Scientist: How can a helical binder grip a surface made mostly of loops, where hydrophobic patches lie among arginines and exposed backbone? That is the problem posed by our target, an Ada DNA repair metal-binding domain-containing protein from Alphaproteobacteria.

The target is: MGRALSSHFNHGPTLVTHAPLQNRVLPTGEIVSASFRGTFTGNRGILDLDAQGRLGTSRWKHKHWIICDLVHPRGRYHGPRPARGWTPLFFIDEAIALAAGHRPCAYCRPKAYRAWVKAWSRAHGGSSGHKEIDMALHSARVTRARTQIRHEAVLRDLPDYVFVLYRDQPHLVFNRSLYPFESGAYGSAVALPFDARQATVLTPHPTLAVLAAGYEPETCSIPDG

The starting minibinder is: SEDVEIYYKLSKEFVKFMEKLIEKEENEDEKKYYQSYLDKFKKLAEKGDLLALFLIYAFFKFNLDIDPEEYGFSKESQKKLVDLLIKYGYI

The two are predicted to dock like this:
């Protein structure tokens, strides 16, 4: 009997709701339960959510971490059949997704992907396919113990759109200023120090090089300095 | 409420979509995958659980070779789905 053809869902007058799902990604790479809305989506493979919308211990299941549009702009896909069962993750903006180790999706964001690959070639030399790019990113973003890899750099030398830890808080480097990221938004600018101090960099080293080579990610509103 | 009415409409449209997709699919492994997904969806939908709507969103995101409109999951329904998921903090 075709139960699906005759389905009248028997539920009460109210909906069962949950706290925000554990599917928001911070500039630190952490996946959290938070109320802020993403403007981009992506995945790291199948990351099962429990009945309360919480993740288990896994934080990725594959190495192809992409940045996709929230809504599919086209109904047609002409490439190889993709892997199935992926768990959507959400990012406030592209700069955060890059800091978390993701890169533009070739399918739903082909213009961004072409710009990404062009900047990658300038930064790292040669021609690289997505497999080589994703392997390089993976080696530079996480350990086998599921911790995010950090590196140090001279703060004043960093290109725009890089995330650093400043006073133990993520800050976006932009227009010679540091913008704290808190509660799903950028806060007021802090002047970039002129000295040669080092900072912990959240953005993976290969991605930092791509940003230095001129890739310009999309950001949400950044307050005037 | 209006949210309950939208939820119910989206759920019915998704079930109809999945039934057509399953009916038309020739590969037995793909049929089993779609049927398993539909069964999981129905368990949540029976409770009025908003996680069911997240499953609709995730399905179309994961199956890039599938056009939601092919079996009647309209652009209007896609917009209402996204709006409701945003309202309740799921995306």
């Amino acid at each position: 009997m075709g139960r699906a053809l005759s389905s009248h869902f028997n539920h009460g007058p109210t909906l069962v709701t949950h706290a925000p799902l554990q599917n928001r990604v911070l500039p630190t790479g952490e996946i959290v339960s938070a109320s802020f809305r993403g403007t981009f989506t992506g995945n790291r493979g199948i990351l099962d959510l429990d009945a309360q919308g919480r993740l288990g211990t896994s934080r990725w299941k594959h190495k192809h971490w992409i940045i996709c549009d929230l809504v599919h702009p086209r109904g047609r896909y002409h490439g190889p059949r993709p892997a199935r069962g992926w768990t959507p993750l959400f990012f406030i903006d592209e700069a955060i997704a890059l800091a978390a180790g993701h890169r533009p999706c070739a399918y739903c964001r082909p213009k961004a992907y072409r710009a990404w690959v062009k900047a990658w070639s300038r930064a790292h030399g040669g021609s690289s396919g997505h497999k080589e790019i994703d392997m390089a990113l993976h080696s530079a973003r996480v350990t086998r113990a599921r911790t995010q890899i950090r590196h140090e750099a001279v703060l004043r030398d960093l290109p725009d759109y890089v995330f650093v830890l400043y006073r133990d808080q993520p800050h976006l480097v932009f227009n010679r200023s540091l913008y704290p990221f808190e509660s799903g938004a950028y806060g007021s600018a802090v002047a970039l120090p002129f000295d040669a101090r080092q900072a912990t960099v959240l953005t993976p080293h290969p991605t930092l090089a791509v940003l230095a080579a001129g890739y310009e990610p999309e950001t949400c509103s950044i307050p005037d300095g | 409420s209006e949210d309950v009415e939208i939820y119910y409409k989206l759920s019915k449209e998704f079930v109809k979509f999945m039934e057509k997709l399953i009916e038309k699919e020739e590969n037995e492994d793909e049929k089993k995958y779609y049927q398993s997904y539909l069964d999981k969806f129905k368990k949540l939908a029976e409770k009025g659980d908003l996680l069911a709507l997240f499953l609709i969103y995730a399905f179309f995101k994961f199956n890039l070779d599938i056009d939601p409109e092919e079996y009647g999951f309209s652009k209007e329904s896609q917009k209402k789905l996204v709006d409701l998921l945003i309202k309740y903090g799921y995306i």

Colleague: Every structure and binding outcome here is computed, and nothing is measured.

Scientist: Does mutating the binder with Y7V, D65L and I91W sacrifice binding strength?

Colleague: Yes, predicted strength drops, and no reliable complex emerges. Y7 originally rests on target L15, D65 pairs with target R81 and R84, and terminal I91 meets target F90. Lost packing, lost charge or added bulk could each be responsible.

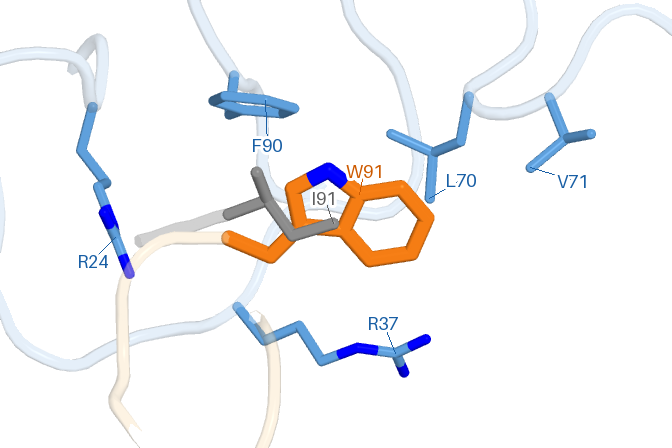
I91W near target R24 and F90, with the old side chain gray, the new one orange and target residues blue. Each close-up shows one of several predicted models, with close polar atoms joined by dashes; only those that persist from model to model count as bonds in the text.

Scientist: What consequence do S11M, E19L and G48Q have?

Colleague: Predicted binding weakens, and placement becomes uncertain. S11 originally touches target F9, while loop residue G48 bonds backbone to backbone with target V16. The cause is unresolved.

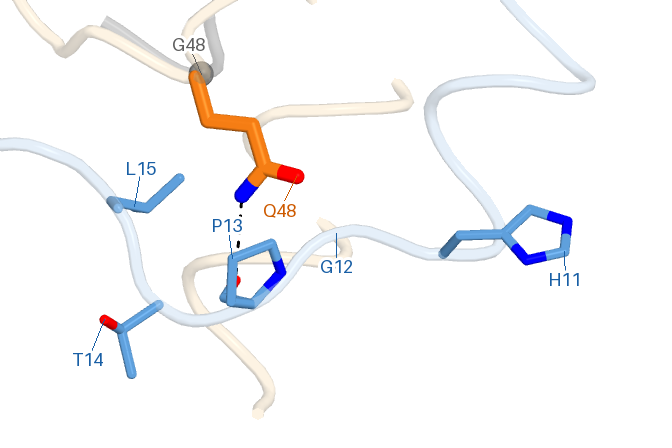
G48Q near target P13, T14 and L15.

Scientist: Is the S11Y, V15L and E19M variant a gain, a loss or neutral?

Colleague: A predicted loss, without a dependable bound structure. S11 and V15 in helix 1 lie against target F9, so larger replacements may crowd it.

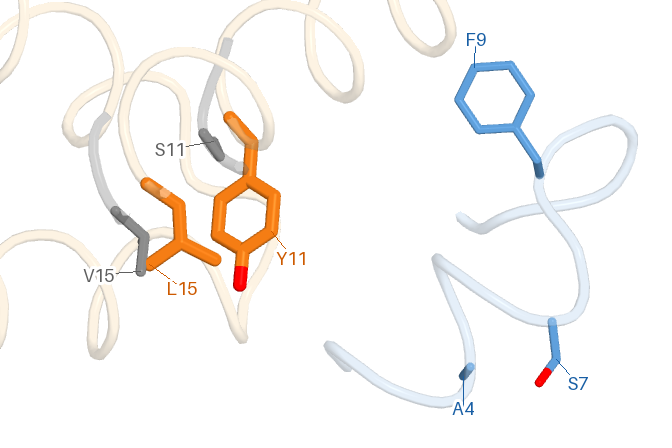
V15L and S11Y near target S7 and F9.

Scientist: Verdict on D3I, K42E, L50Q and Y90F?

Colleague: Strongly detrimental in the prediction, with no convincing placement. L50Q puts a polar group where leucine meets target L15, and Y90F removes a hydroxyl that probably bonds to target H18's backbone. Either could matter.

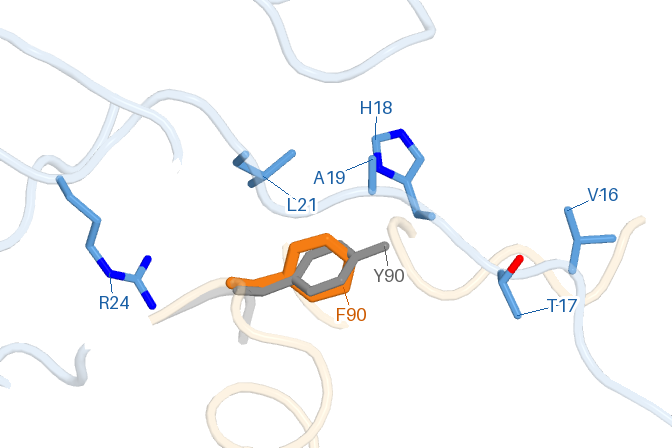
Y90F near target H18, L21 and R24.

Scientist: Is the L50M, F62Q and Q78E variant worse than the running best?

Colleague: No, it is predicted to bind better and becomes the running best. In helix 3, M50 still touches target L15, while Q62 trades packing on target P88 for a hydrogen bond to target W86's backbone. Previously unengaged position 78, in helix 4, now bonds to target H72's backbone and forms a salt bridge with target R74. These polar additions plausibly help together.

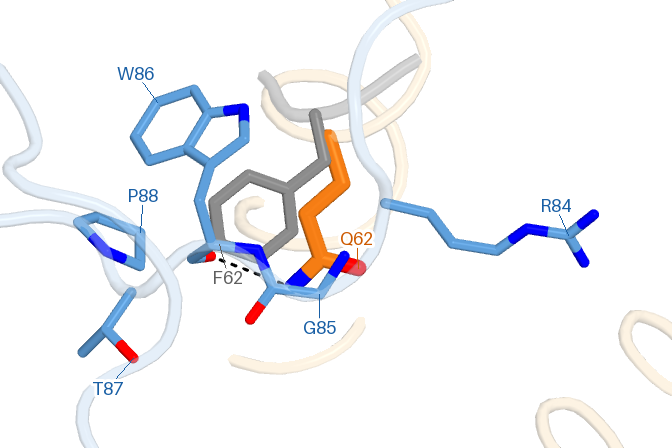
F62Q near target G85, W86 and P88.

Scientist: Are Y8R, P68A and F73M likely to strengthen binding?

Colleague: No, they are expected to weaken it. R8 touches target N10 but loses tyrosine's hydrogen bond there and its packing on target F9. Loop positions 68 and 73 both release target R74, perhaps because the loop changes shape.

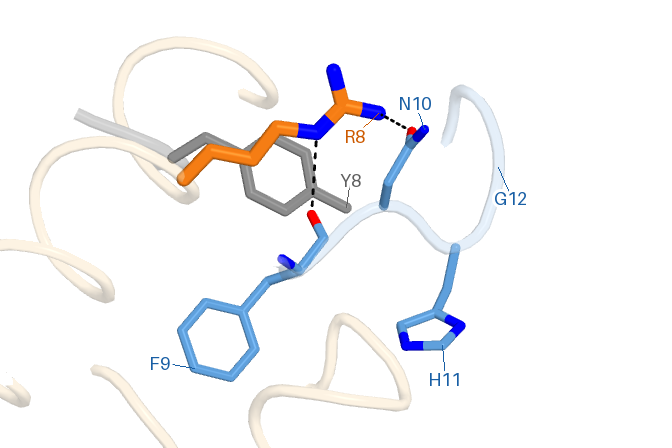
Y8R near target F9 and N10.

Scientist: Do Y8F, S11V, Y90L and I91L sacrifice strength?

Colleague: Yes, predicted strength falls sharply. L91 preserves isoleucine's contacts, but L90 loses hydrogen bonds to target H18, N23 and R24. That makes Y90L a suspect, although F8 also loses a bond to target N10.

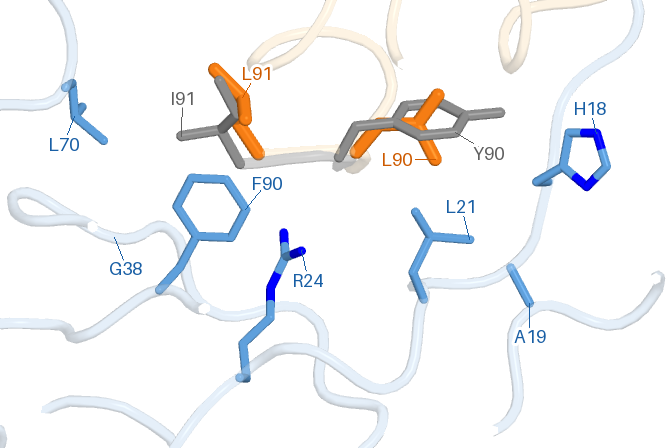
Y90L and I91L near target H18, L21, R24 and F90.

Scientist: What do K24E, G48L, L64R and K75L do to binding?

Colleague: Modelled binding strengthens, and all four carry forward. L48 adds hydrophobic packing on target L15 while keeping its backbone bond. Loop position 64 shifts from target P73, Y77 and P82 to target H72 and W86, bonding to H72 through its own backbone. L75 still touches target R74, possibly with less repulsion than lysine. No mutation earns sole credit.

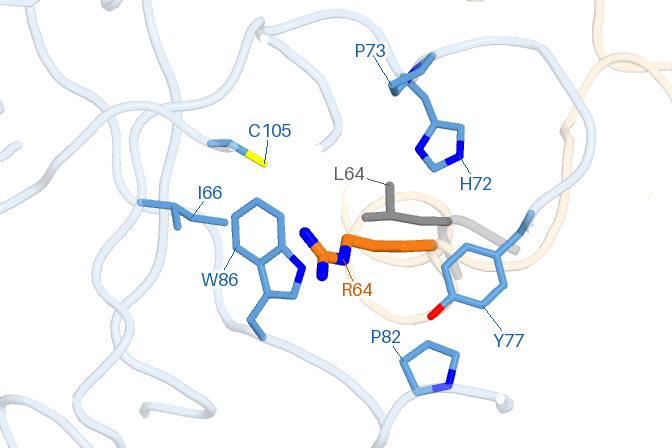
L64R near target H72, Y77, P82 and W86.

Scientist: Gain, loss or neutral for F60L, P68I and L84M?

Colleague: Neutral as predicted, so they are not kept. L60 grazes target H72 as phenylalanine does, I68 loses most of proline's packing, and M84 only brushes target L15. New packing by binder R64 may compensate.

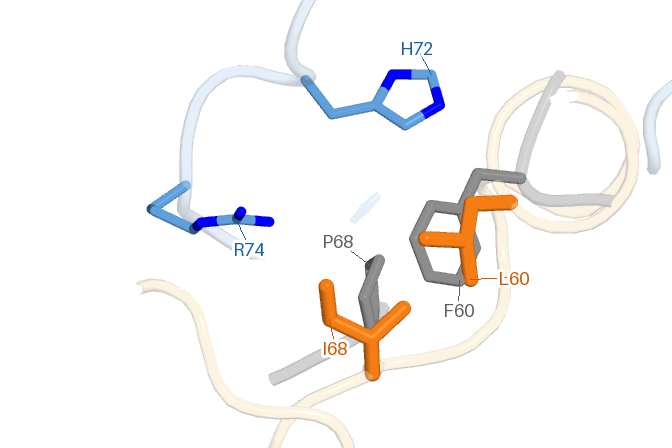
P68I and F60L near target H72 and R74.

Scientist: Your verdict on E25D, D67Q and I86Q?

Colleague: Neutral in the prediction, leaving the running best unchanged. Q67 adds a hydrogen bond to target Y107, and Q86 one to target G38's backbone. The binder's loop loosens around target R74, possibly cancelling those additions.

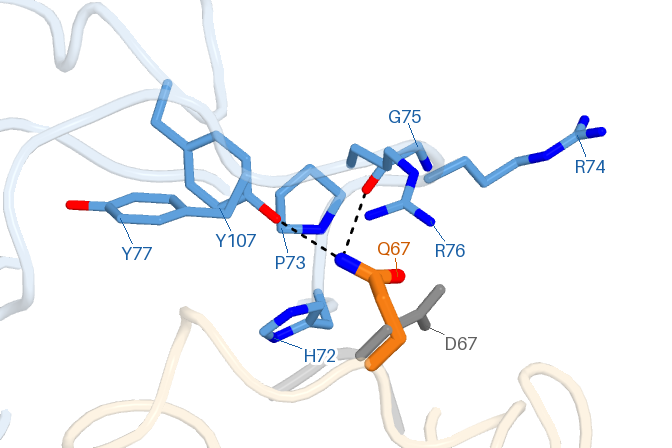
D67Q near target R74, G75 and Y107.

Scientist: Is the Y33D, L51R and I91L variant worse than the running best?

Colleague: Yes, predicted binding is far worse, with no trustworthy arrangement. Y33D removes a ring lying against target R84, and L51R puts charge where leucine meets target H18 and L21. Burying that charge could be costly.

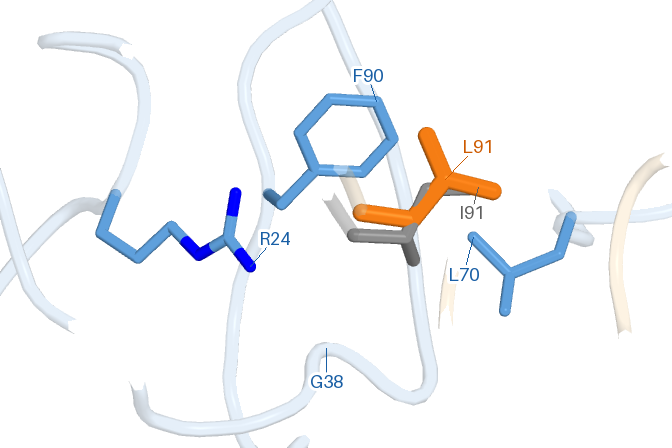
I91L near target R24, L70 and F90.

Scientist: Are P68E, E69D, E78L and G89D likely to strengthen binding?

Colleague: No, weaker binding is predicted. The shorter D69 and uncharged L78 lose their salt bridges to target R74, and E68 loses proline's packing there. D89's new contact with target S35 apparently cannot compensate.

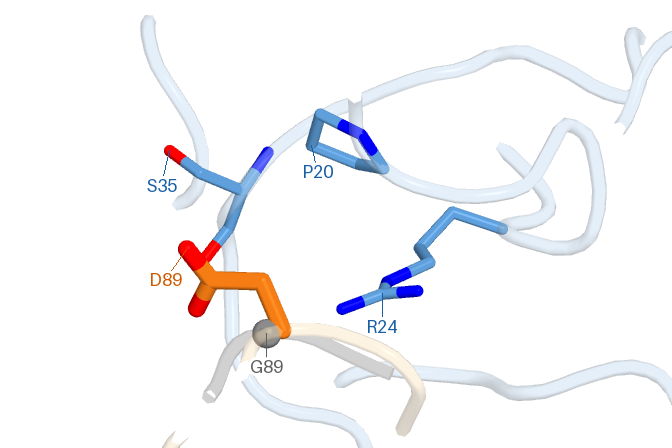
G89D near target R24 and S35.

Scientist: Do L48I, N63Y and I66L sacrifice strength?

Colleague: Yes, a large loss is predicted. I48 keeps leucine's contacts, but Y63 loses the hydrogen bond to target R84. Binder positions 64 and 66 also lose their backbone bonds to target H72, suggesting a displaced loop.

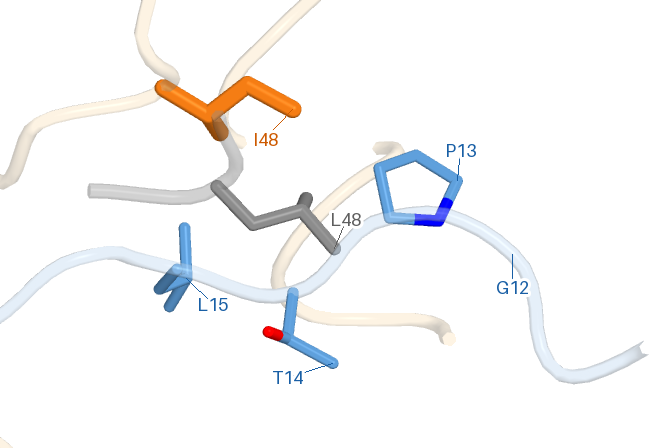
L48I near target P13 and L15.

Scientist: What consequence follows from D39E, L55Q and F60L?

Colleague: Predicted binding strengthens, making this the running best. Position 60, in helix 3, goes from grazing target H72 to bonding with it through the binder backbone. Neither E39 nor Q55 makes a lasting target contact. Since F60L also appears in a neutral variant, its effect may depend on the accompanying mutations.

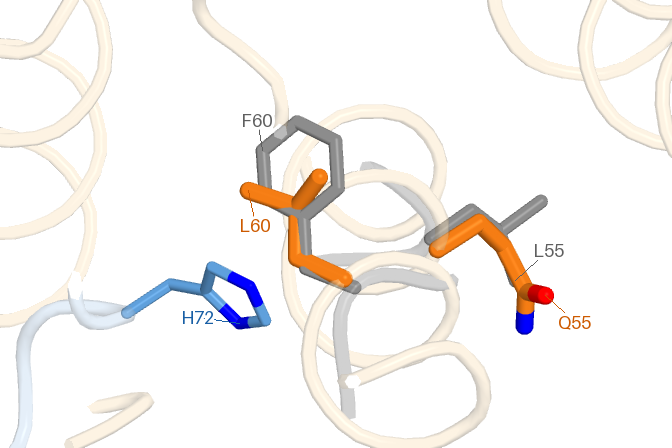
F60L and L55Q with target H72.

Scientist: How would you label K61E, E69K and K79W: gain, loss or neutral?

Colleague: A large predicted loss. E61 cannot replace lysine as a hydrogen bond donor to the backbone of target D69 and L70, and K69 loses the salt bridge to target R74. These charge reversals probably outweigh W79's new packing on target P73 and R74.

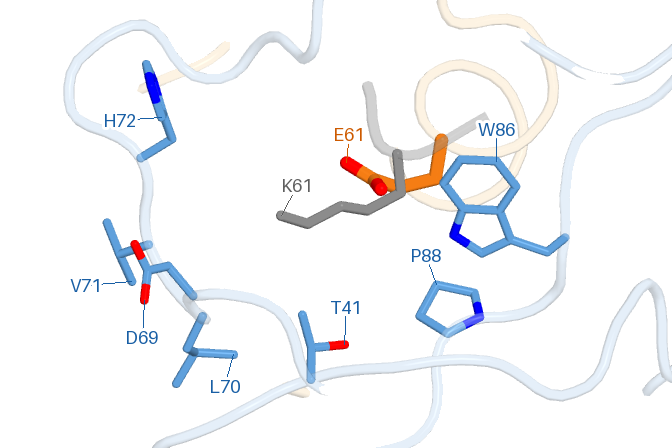
K61E near target D69, L70 and W86.

Scientist: Verdict on D65Y, K79M and V82P?

Colleague: Predicted to be highly detrimental. Y65 still hydrogen-bonds to target R81 but lacks aspartate's charge. Binder P82 packs against target V71, yet proline may distort helix 4. Bonds from binder L60 and R64 to target H72 also disappear.

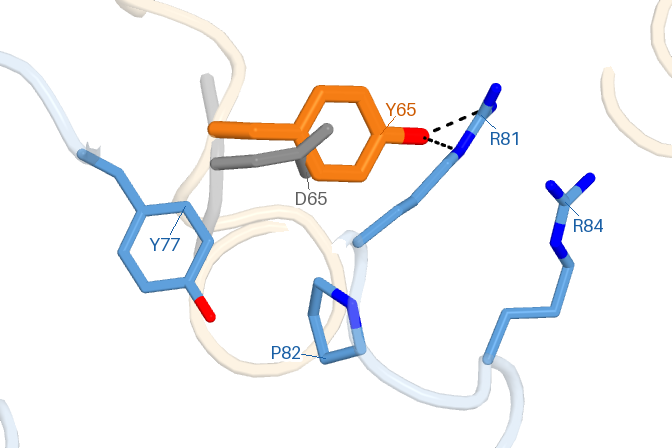
D65Y near target Y77, R81 and P82.

Scientist: Is the L48G, F54Y and I86Q variant worse than the running best?

Colleague: No, predicted binding is about equivalent, and the running best stays. G48 loses leucine's packing but holds its bond to target V16. Y54 retains target L21 while releasing target P88 and F90. Q86's bond to target G38 may offset this.

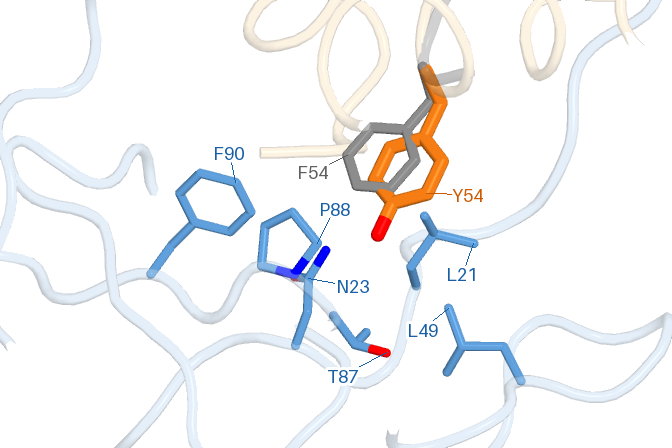
F54Y near target L21, P88 and F90.

Scientist: Are K47L, R64W, I86E and Y88I likely to strengthen binding?

Colleague: No, much weaker binding is expected. W64 lies along target Y77, H78 and G79, while binder positions 60 and 64 lose their bonds to target H72. I88 gives up most of tyrosine's packing on target L15 and T17. E86's new salt bridge with target R37 seems insufficient.

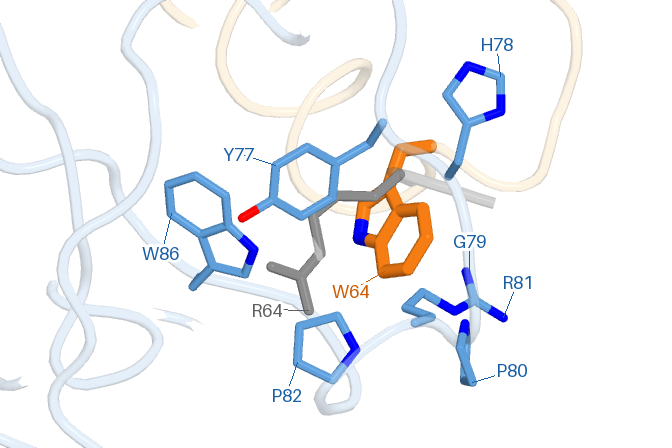
R64W near target Y77, H78, G79 and P82.

Scientist: Which design is best overall?

Colleague: The one combining L50M, F62Q and Q78E; K24E, G48L, L64R and K75L; and D39E, L55Q and F60L. It is predicted to bind far better than the start, with a confidently modelled interface.

Its sequence is: SEDVEIYYKLSKEFVKFMEKLIEEEENEDEKKYYQSYLEKFKKLAEKLDMLALFQIYAFLKQNRDIDPEEYGFSLESEKKLVDLLIKYGYI

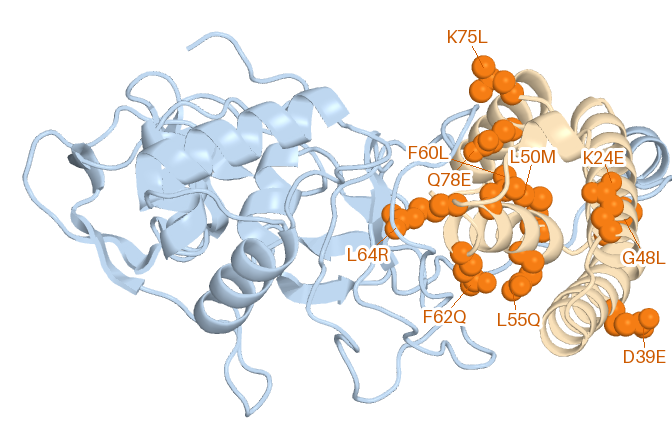
The final complex, with the target pale blue, the binder pale orange and side chains differing from the start as orange spheres.

Scientist: So what does this target want from a binder?

Colleague: The predictions favor hydrophobic side chains at binder positions 50, 51 and 54, covering target L15, L21, P88 and F90. Exposed target backbone suits hydrogen-bonding side chains such as binder Y57, K61, Q62 and Y90. Acids belong opposite target arginines, with D65 facing R81, and E69 and E78 facing R74. The binder backbone at 60, 64 and 66 should stay within bonding distance of target H72.

The predictions disfavor charge reversal at 61 or 69, polar replacements at 50 or 51, aromatic bulk at 63 through 65, proline within helix 4, and replacing Y90. Because the mutations come in groups, each preference remains an inference.